# Nanobody variants against a Pseudomonas YcgL domain-containing protein

The target was a YcgL domain-containing protein from Pseudomonas: MYTYHIEYRFNKEPRTYLLELKAPQLAEHEAAMHLLELHLGDAENSLVMPTADSTPEQILEHAERVGLTDIRVVSRSN

The starting nanobody, numbered sequentially like the target, was: EVQLLESGGGEVQPGGSLRLSCAASGFTVSDVYMSWYRQAPGKQREWVSTINPDGDTQYAESVKGRFTISRDNAKNTLYLQMSSLRAEDTAVYYCAKWDKPRSKGSLSIYIPYWGQGTLVTVKP

Modelled complex:
Amino acid sequence: MYTYHIEYRFNKEPRTYLLELKAPQLAEHEAAMHLLELHLGDAENSLVMPTADSTPEQILEHAERVGLTDIRVVSRSN
Amino acid sequence: EVQLLESGGGEVQPGGSLRLSCAASGFTVSDVYMSWYRQAPGKQREWVSTINPDGDTQYAESVKGRFTISRDNAKNTLYLQMSSLRAEDTAVYYCAKWDKPRSKGSLSIYIPYWGQGTLVTVKP
């Protein structure tokens, strides 16, 4: 398991979370996907989530449109 | 009731050292992820260091080699030993306890519980 510290803004408010993942790396667009799942809830995922064909840039643009900005992955361990 | 009480802040010259303490009650520090964060005036709160339950440690690149996170399980206390301090280290330092995941979605995410903070001032 790898531990990631994520910093971002949601509707301009600073937020920080710790994530545990099996993946040995986490790109900003992958962090954005996790944050979209966290903030939009299960019932609305298919209506407001980026499509399977989305590029990293399109995912980050989608996150910005729903209020997720300044996403940074600030640490990784093991 | 969970409490986190930071202490050990103060004024120090560049190149100096300080040890910050975070006395915890209401939980056992070795059972959870514990972190230090800092916030300089007008800036976002910034991650500094984390110690996991297994004792593994992580550091922000800006403090690697200068800061050491540790804990004393008998005193239920988290520490941050700071050395080679620089003006850019001036901030309010917060300890944080990471609470267990609050949702079952596809994601394991931990939410922080913050202490009150202790001010460290490194004179220019």

All structures and outcomes below came from a structure prediction model, not from measurement, so real binding may differ.

## CDR3 along the target's strand

The first mutant changed Y to I at position 110 in CDR3, and it underperformed the starting design, the initial reference, in silico. Y110 had paired its backbone with target L18, rested against L18 and E20, and hydrogen bonded to E20. With isoleucine, the binder could not be placed confidently. Losing the ring and hydroxyl was a plausible cause, and the tyrosine stayed.

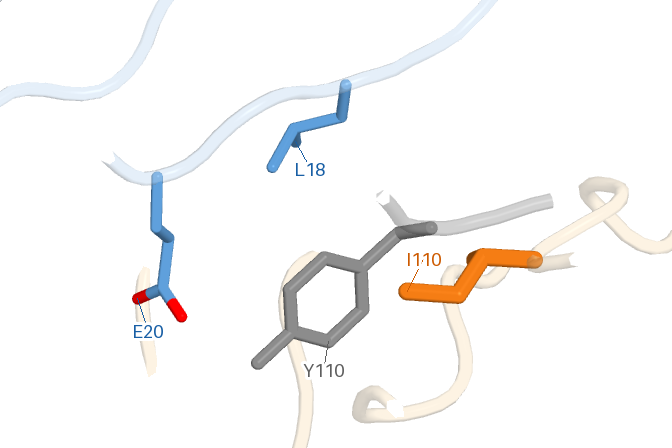
Y to I at position 110, overlaid on the reference pose, with the old side chain in gray, the new one in orange and target L18 and E20 in blue. Dashes in these pictures mark polar contacts in a single prediction; the text goes by what most predictions agree on, which may be fewer bonds.

Next door, I to E at position 111 outperformed the reference in silico by a wide margin. Both side chains lay against target Y17, so the local contacts did not explain the gain. Elsewhere, binder L107 reached target L21, binder P112 reached T16, and binder Q58 moved from S77 to R76, while W47 and I109 let go of target S75 and L38, respectively. Glutamate may have suited a partly exposed site better than a hydrophobic residue did. This mutant became the reference.

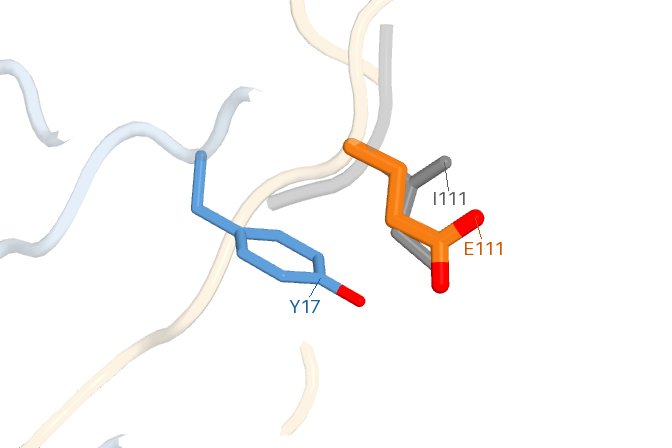
I to E at position 111, beside target Y17.

With E111 in place, S to D at position 106 in CDR3 underperformed badly in silico. The serine had touched target K22 in this reference and had hydrogen bonded to target E37 in the starting design. Aspartate gave no reliable pose, even though a lysine might seem a good partner for it. Repulsion from the nearby E37 may have outweighed any such attraction.

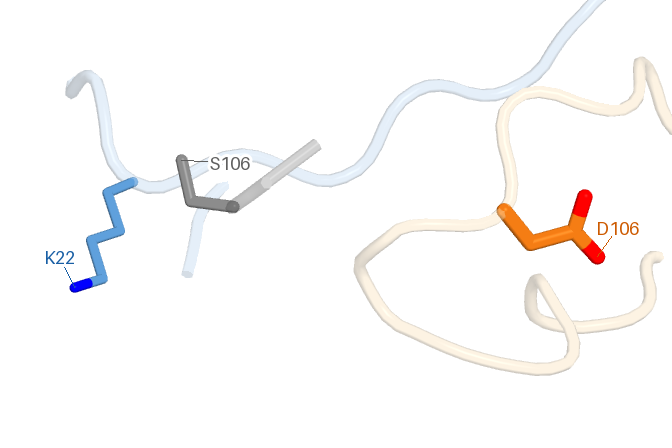
S to D at position 106, overlaid on the reference pose, with target K22.

Changing W to M at position 98, near the beginning of CDR3, also produced a mutant that greatly underperformed in silico. The tryptophan had spread across target T16, Y17 and L18, whereas methionine only grazed L18. Binder R102 and I109 picked up contacts with target L38, and binder T50 lost its packing against H5. A thin, flexible chain apparently could not replace a broad indole ring on this strand.

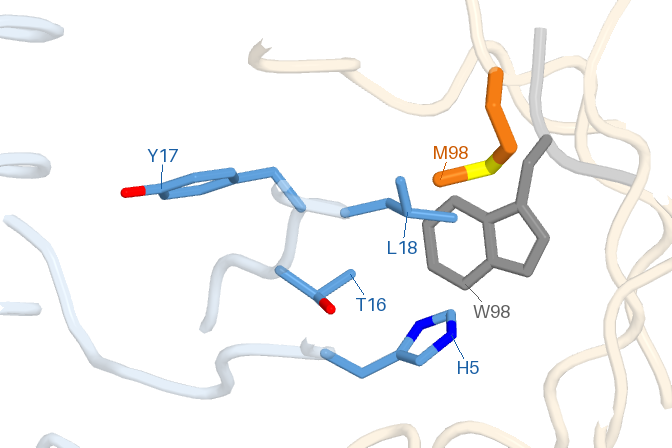
W to M at position 98, with target H5, T16, Y17 and L18.

## CDR1 and CDR2 on the target's sheet

In CDR2, T to Y at position 50 underperformed the reference heavily in silico. T50 had both hydrogen bonded to target H5 and packed against it, and the mutant had no convincing docked arrangement. Tyrosine also has a hydroxyl, but holds it much farther from the backbone, on a ring that was probably too large for this spot.

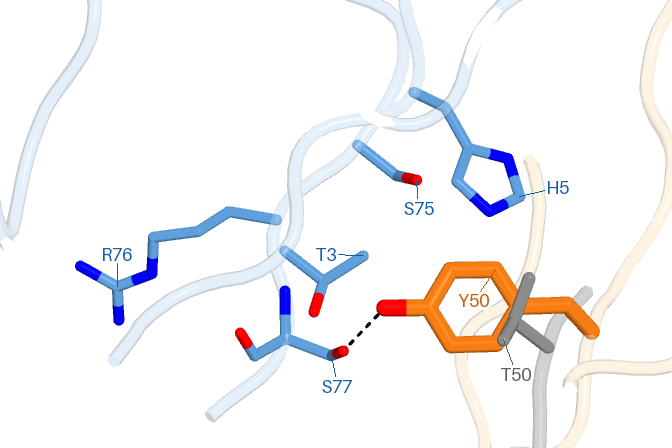
T to Y at position 50, with target T3, H5, S75, R76 and S77.

The mutant with Q to Y at position 58, also in CDR2, fell far short as well, underperforming in silico. Glutamine had hydrogen bonded to target T3 while leaning on R76. With tyrosine, the model could not settle on a complex. A flexible amide may have fitted among these polar residues in a way that a rigid aromatic ring could not.

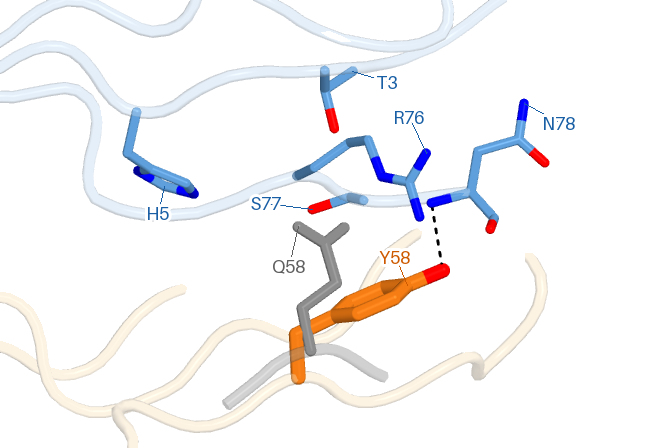
Q to Y at position 58, with target T3, H5, R76, S77 and N78.

In CDR1, Y to P at position 33 underperformed severely in silico. Y33 had bridged target T3, L18 and E20, with a hydrogen bond to E20, and no trustworthy pose emerged without it. Proline offers neither the reach nor the hydroxyl, and it restricts the backbone, so lost contacts and a distorted loop were both possible causes.

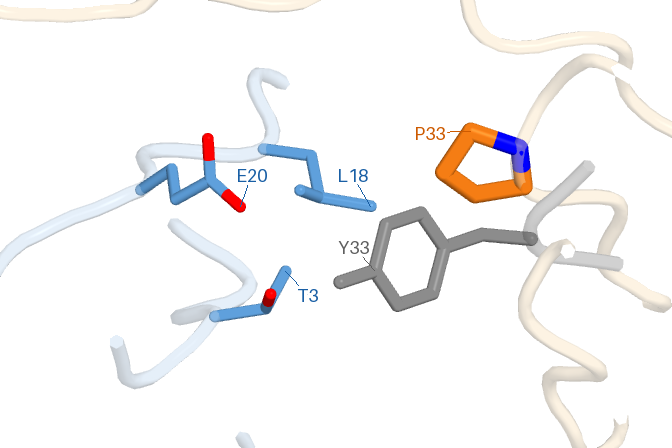
Y to P at position 33, with target T3, L18 and E20.

Back in CDR2, T to W at position 57 roughly matched the reference in silico. The threonine had made no consistent contact, and even tryptophan merely brushed target R76. The position seemed to lie outside the working interface, where extra bulk made little difference. The mutation was not carried forward.

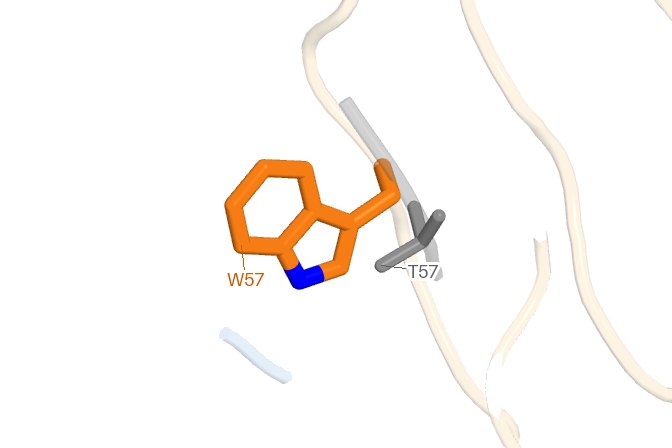
T to W at position 57, with no target residue near enough to be drawn.

## CDR3 between strand and helix

A mutant with Y to H at position 110 underperformed in silico. Histidine kept the backbone pairing with target L18, the packing against it and the hydrogen bond to E20, and it also packed against E20. Other contacts shuffled: binder L107 lost target L19, for example, while binder K104 gained L38. None of this clearly explained the decline. Together with the isoleucine result, it suggested that a polar ring could hold the pose but that tyrosine's larger ring fitted better.

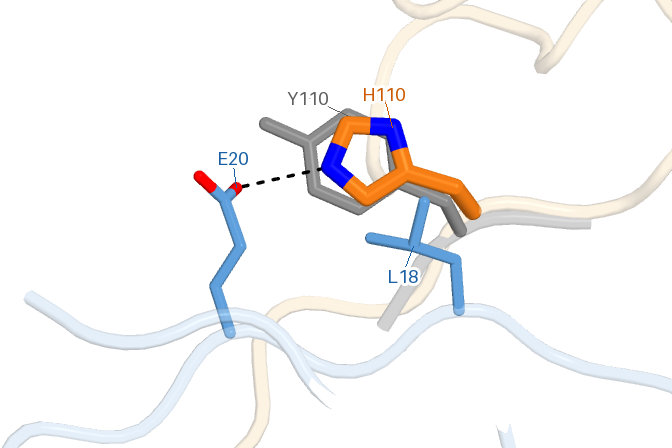
Y to H at position 110, with target L18 and E20.

One residue earlier, I to F at position 109 likewise underperformed the reference in silico. Isoleucine had touched only target Y17 in the reference, while phenylalanine reached Y17, L19 and the helix residues H34 and L38. However, binder W47 lost its hydrogen bond to target H5, and binder Q58 lost its bond to T3, although both found new packing. The larger ring may have filled its own site at the expense of polar contacts across the interface. Touching more of the target was not enough, and I109 stayed.

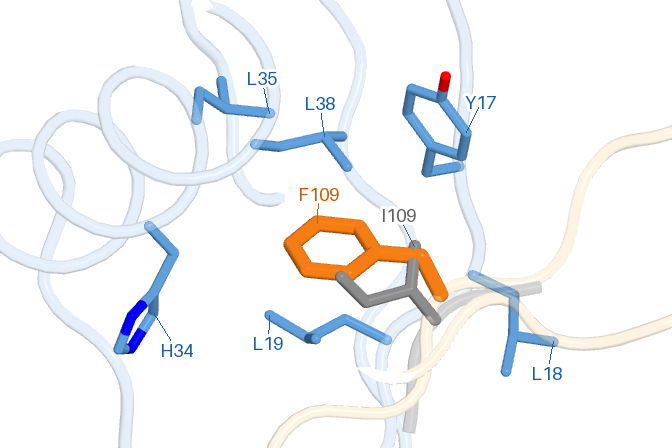
I to F at position 109, with target Y17, L18, L19, H34, L35 and L38.

## Around target H5

The mutation S to N at position 35 in CDR1 sharply underperformed in silico. Serine had made only glancing contact with target H5, yet the asparagine mutant could not be docked with confidence. That faint contact did not account for so large an effect. This position usually sits among tightly packed nanobody side chains, so there may have been no room for an amide.

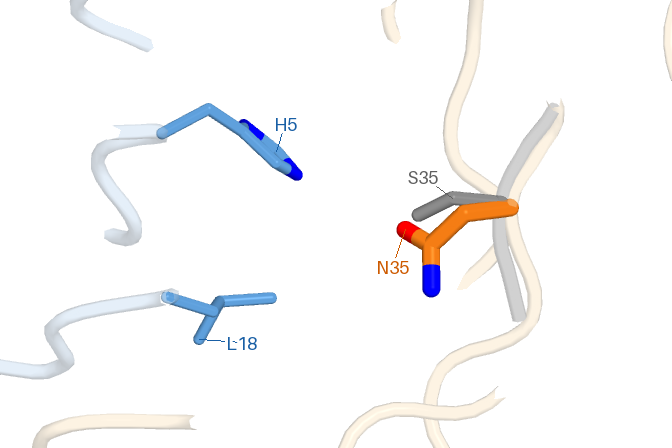
S to N at position 35, overlaid on the reference pose, with target H5 and L18.

The mutation T to N at position 50 in CDR2 strongly outperformed the reference in silico. Threonine had engaged only target H5, whereas asparagine hydrogen bonded to both H5 and S75, and the pose shifted. Binder Y37, in the framework, gained hydrogen bonds to target H5 and E7 while losing its packing against T16. Binder Y33 left target E20 and hydrogen bonded to T3.

A compact amide, which can both donate and accept hydrogen bonds, probably had the reach to link these target strands without the bulk of tyrosine. Some of the gain may also have come from the rearranged neighbors. This mutant, carrying N50 and E111, became the reference.

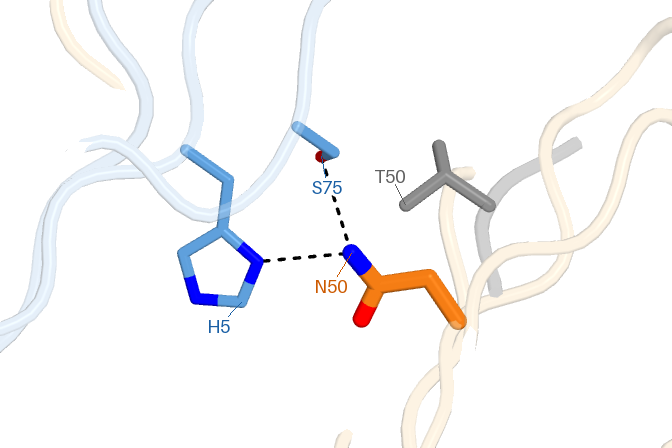
T to N at position 50, with target H5 and S75.

## CDR3 near target E37 and E20

S to D at position 106 came up again on the new reference, and it underperformed by a large margin in silico. Here the serine had been hydrogen bonded to E37 on the target's helix, and aspartate again left the binder without a dependable placement. A serine hydroxyl can donate a hydrogen bond to glutamate, whereas a charged aspartate cannot and would be expected to repel it.

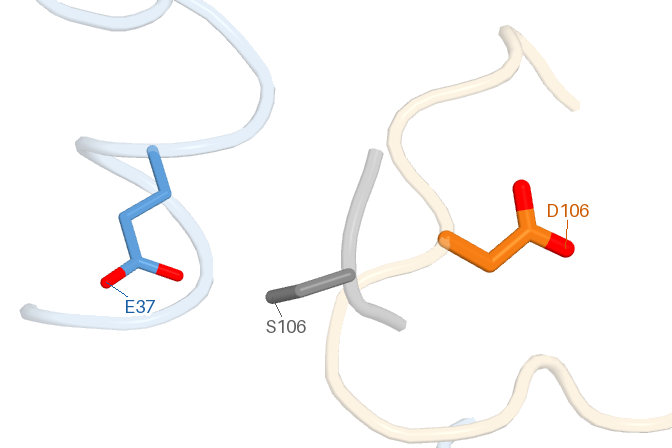
S to D at position 106, with target E37.

At the adjacent CDR3 site, L to V at position 107 greatly underperformed in silico. Leucine had lain along the target's helix, touching H34, E37 and L38. Valine retained H34 and touched L19, but no longer reached E37 or L38. The pose shifted too: binder Y33 traded its hydrogen bond to target T3 for one to E20, and binder Y37 lost E7 and regained packing against T16. This partly reversed the rearrangement seen with N50, suggesting that leucine's length helped hold the whole binder in that orientation.

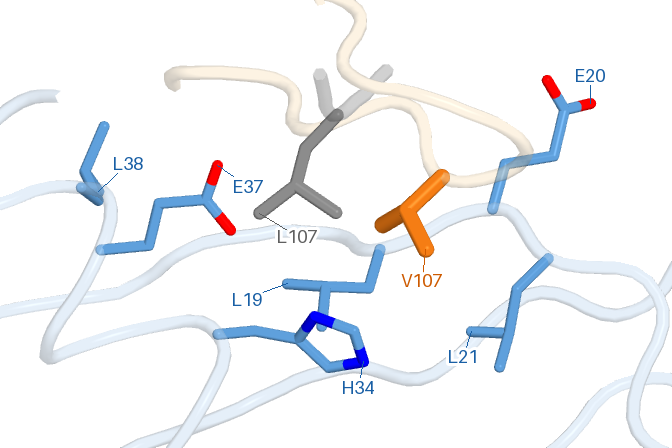
L to V at position 107, with target L19, E20, L21, H34, E37 and L38.

With S to V at position 106, the binder underperformed drastically in silico. Valine had no hydroxyl to replace serine's hydrogen bond to target E37, and the predicted complex was too uncertain to read. Since a neutral residue fared poorly here as well as an acidic one, charge alone was unlikely to explain the position's sensitivity. Serine's small size, its hydroxyl or both seemed to matter.

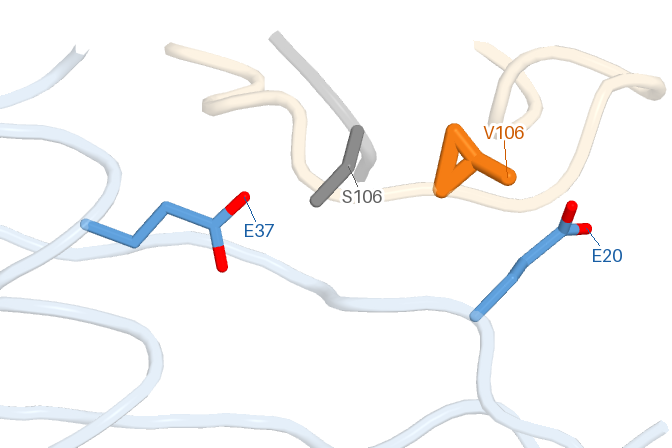
S to V at position 106, overlaid on the reference pose, with target E20 and E37.

Changing Y to D at position 110 gave a mutant that heavily underperformed the reference in silico. The tyrosine had covered target T3, L18 and E20, with its backbone bonded to L18 and a further hydrogen bond to E20. No credible pose was found with aspartate. It removed the ring and would have put a negative charge near E20, which probably made it a poor match on both counts.

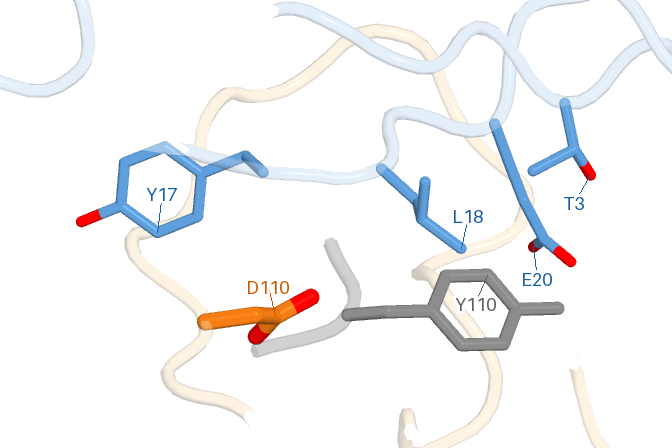
Y to D at position 110, overlaid on the reference pose, with target T3, Y17, L18 and E20.

## The interface as a whole

The best design in the series combined T to N at position 50 with I to E at position 111. It far outperformed the starting nanobody in silico, and its interface was predicted with moderate confidence.

Its sequence was: EVQLLESGGGEVQPGGSLRLSCAASGFTVSDVYMSWYRQAPGKQREWVSNINPDGDTQYAESVKGRFTISRDNAKNTLYLQMSSLRAEDTAVYYCAKWDKPRSKGSLSIYEPYWGQGTLVTVKP

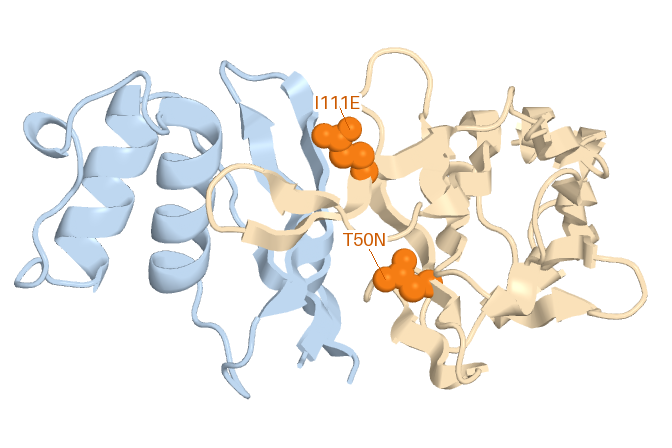
The whole final complex, with the target in pale blue, the binder in pale orange and the side chains that differ from the start as orange spheres.

The predictions favored a CDR3 that paired its backbone with target L18 and E20 through binder positions 110 and 108, with large aromatic side chains, W98 and Y110, covering that strand. Toward the target's helix, they favored a small hydrogen bond donor at binder position 106, leucine's reach at 107 and isoleucine over phenylalanine at 109. Glutamate was preferred to isoleucine at 111, for reasons the contacts left open.

On the polar surface around target T3, H5, E7 and S75, the predictions favored hydrogen bonding groups of suitable length: binder Y33, a compact amide at 50 and a flexible glutamine at 58, with a small serine at 35. Framework residues Y37, Q44 and W47 also contacted the target, though they were never varied. The changes to avoid, by these predictions, were aspartate at 106 or 110 near the target's glutamates, valine at 106, proline at 33, smaller side chains at 98, 107 or 110, extra bulk at 35 or 109, and tyrosine at 50 or 58.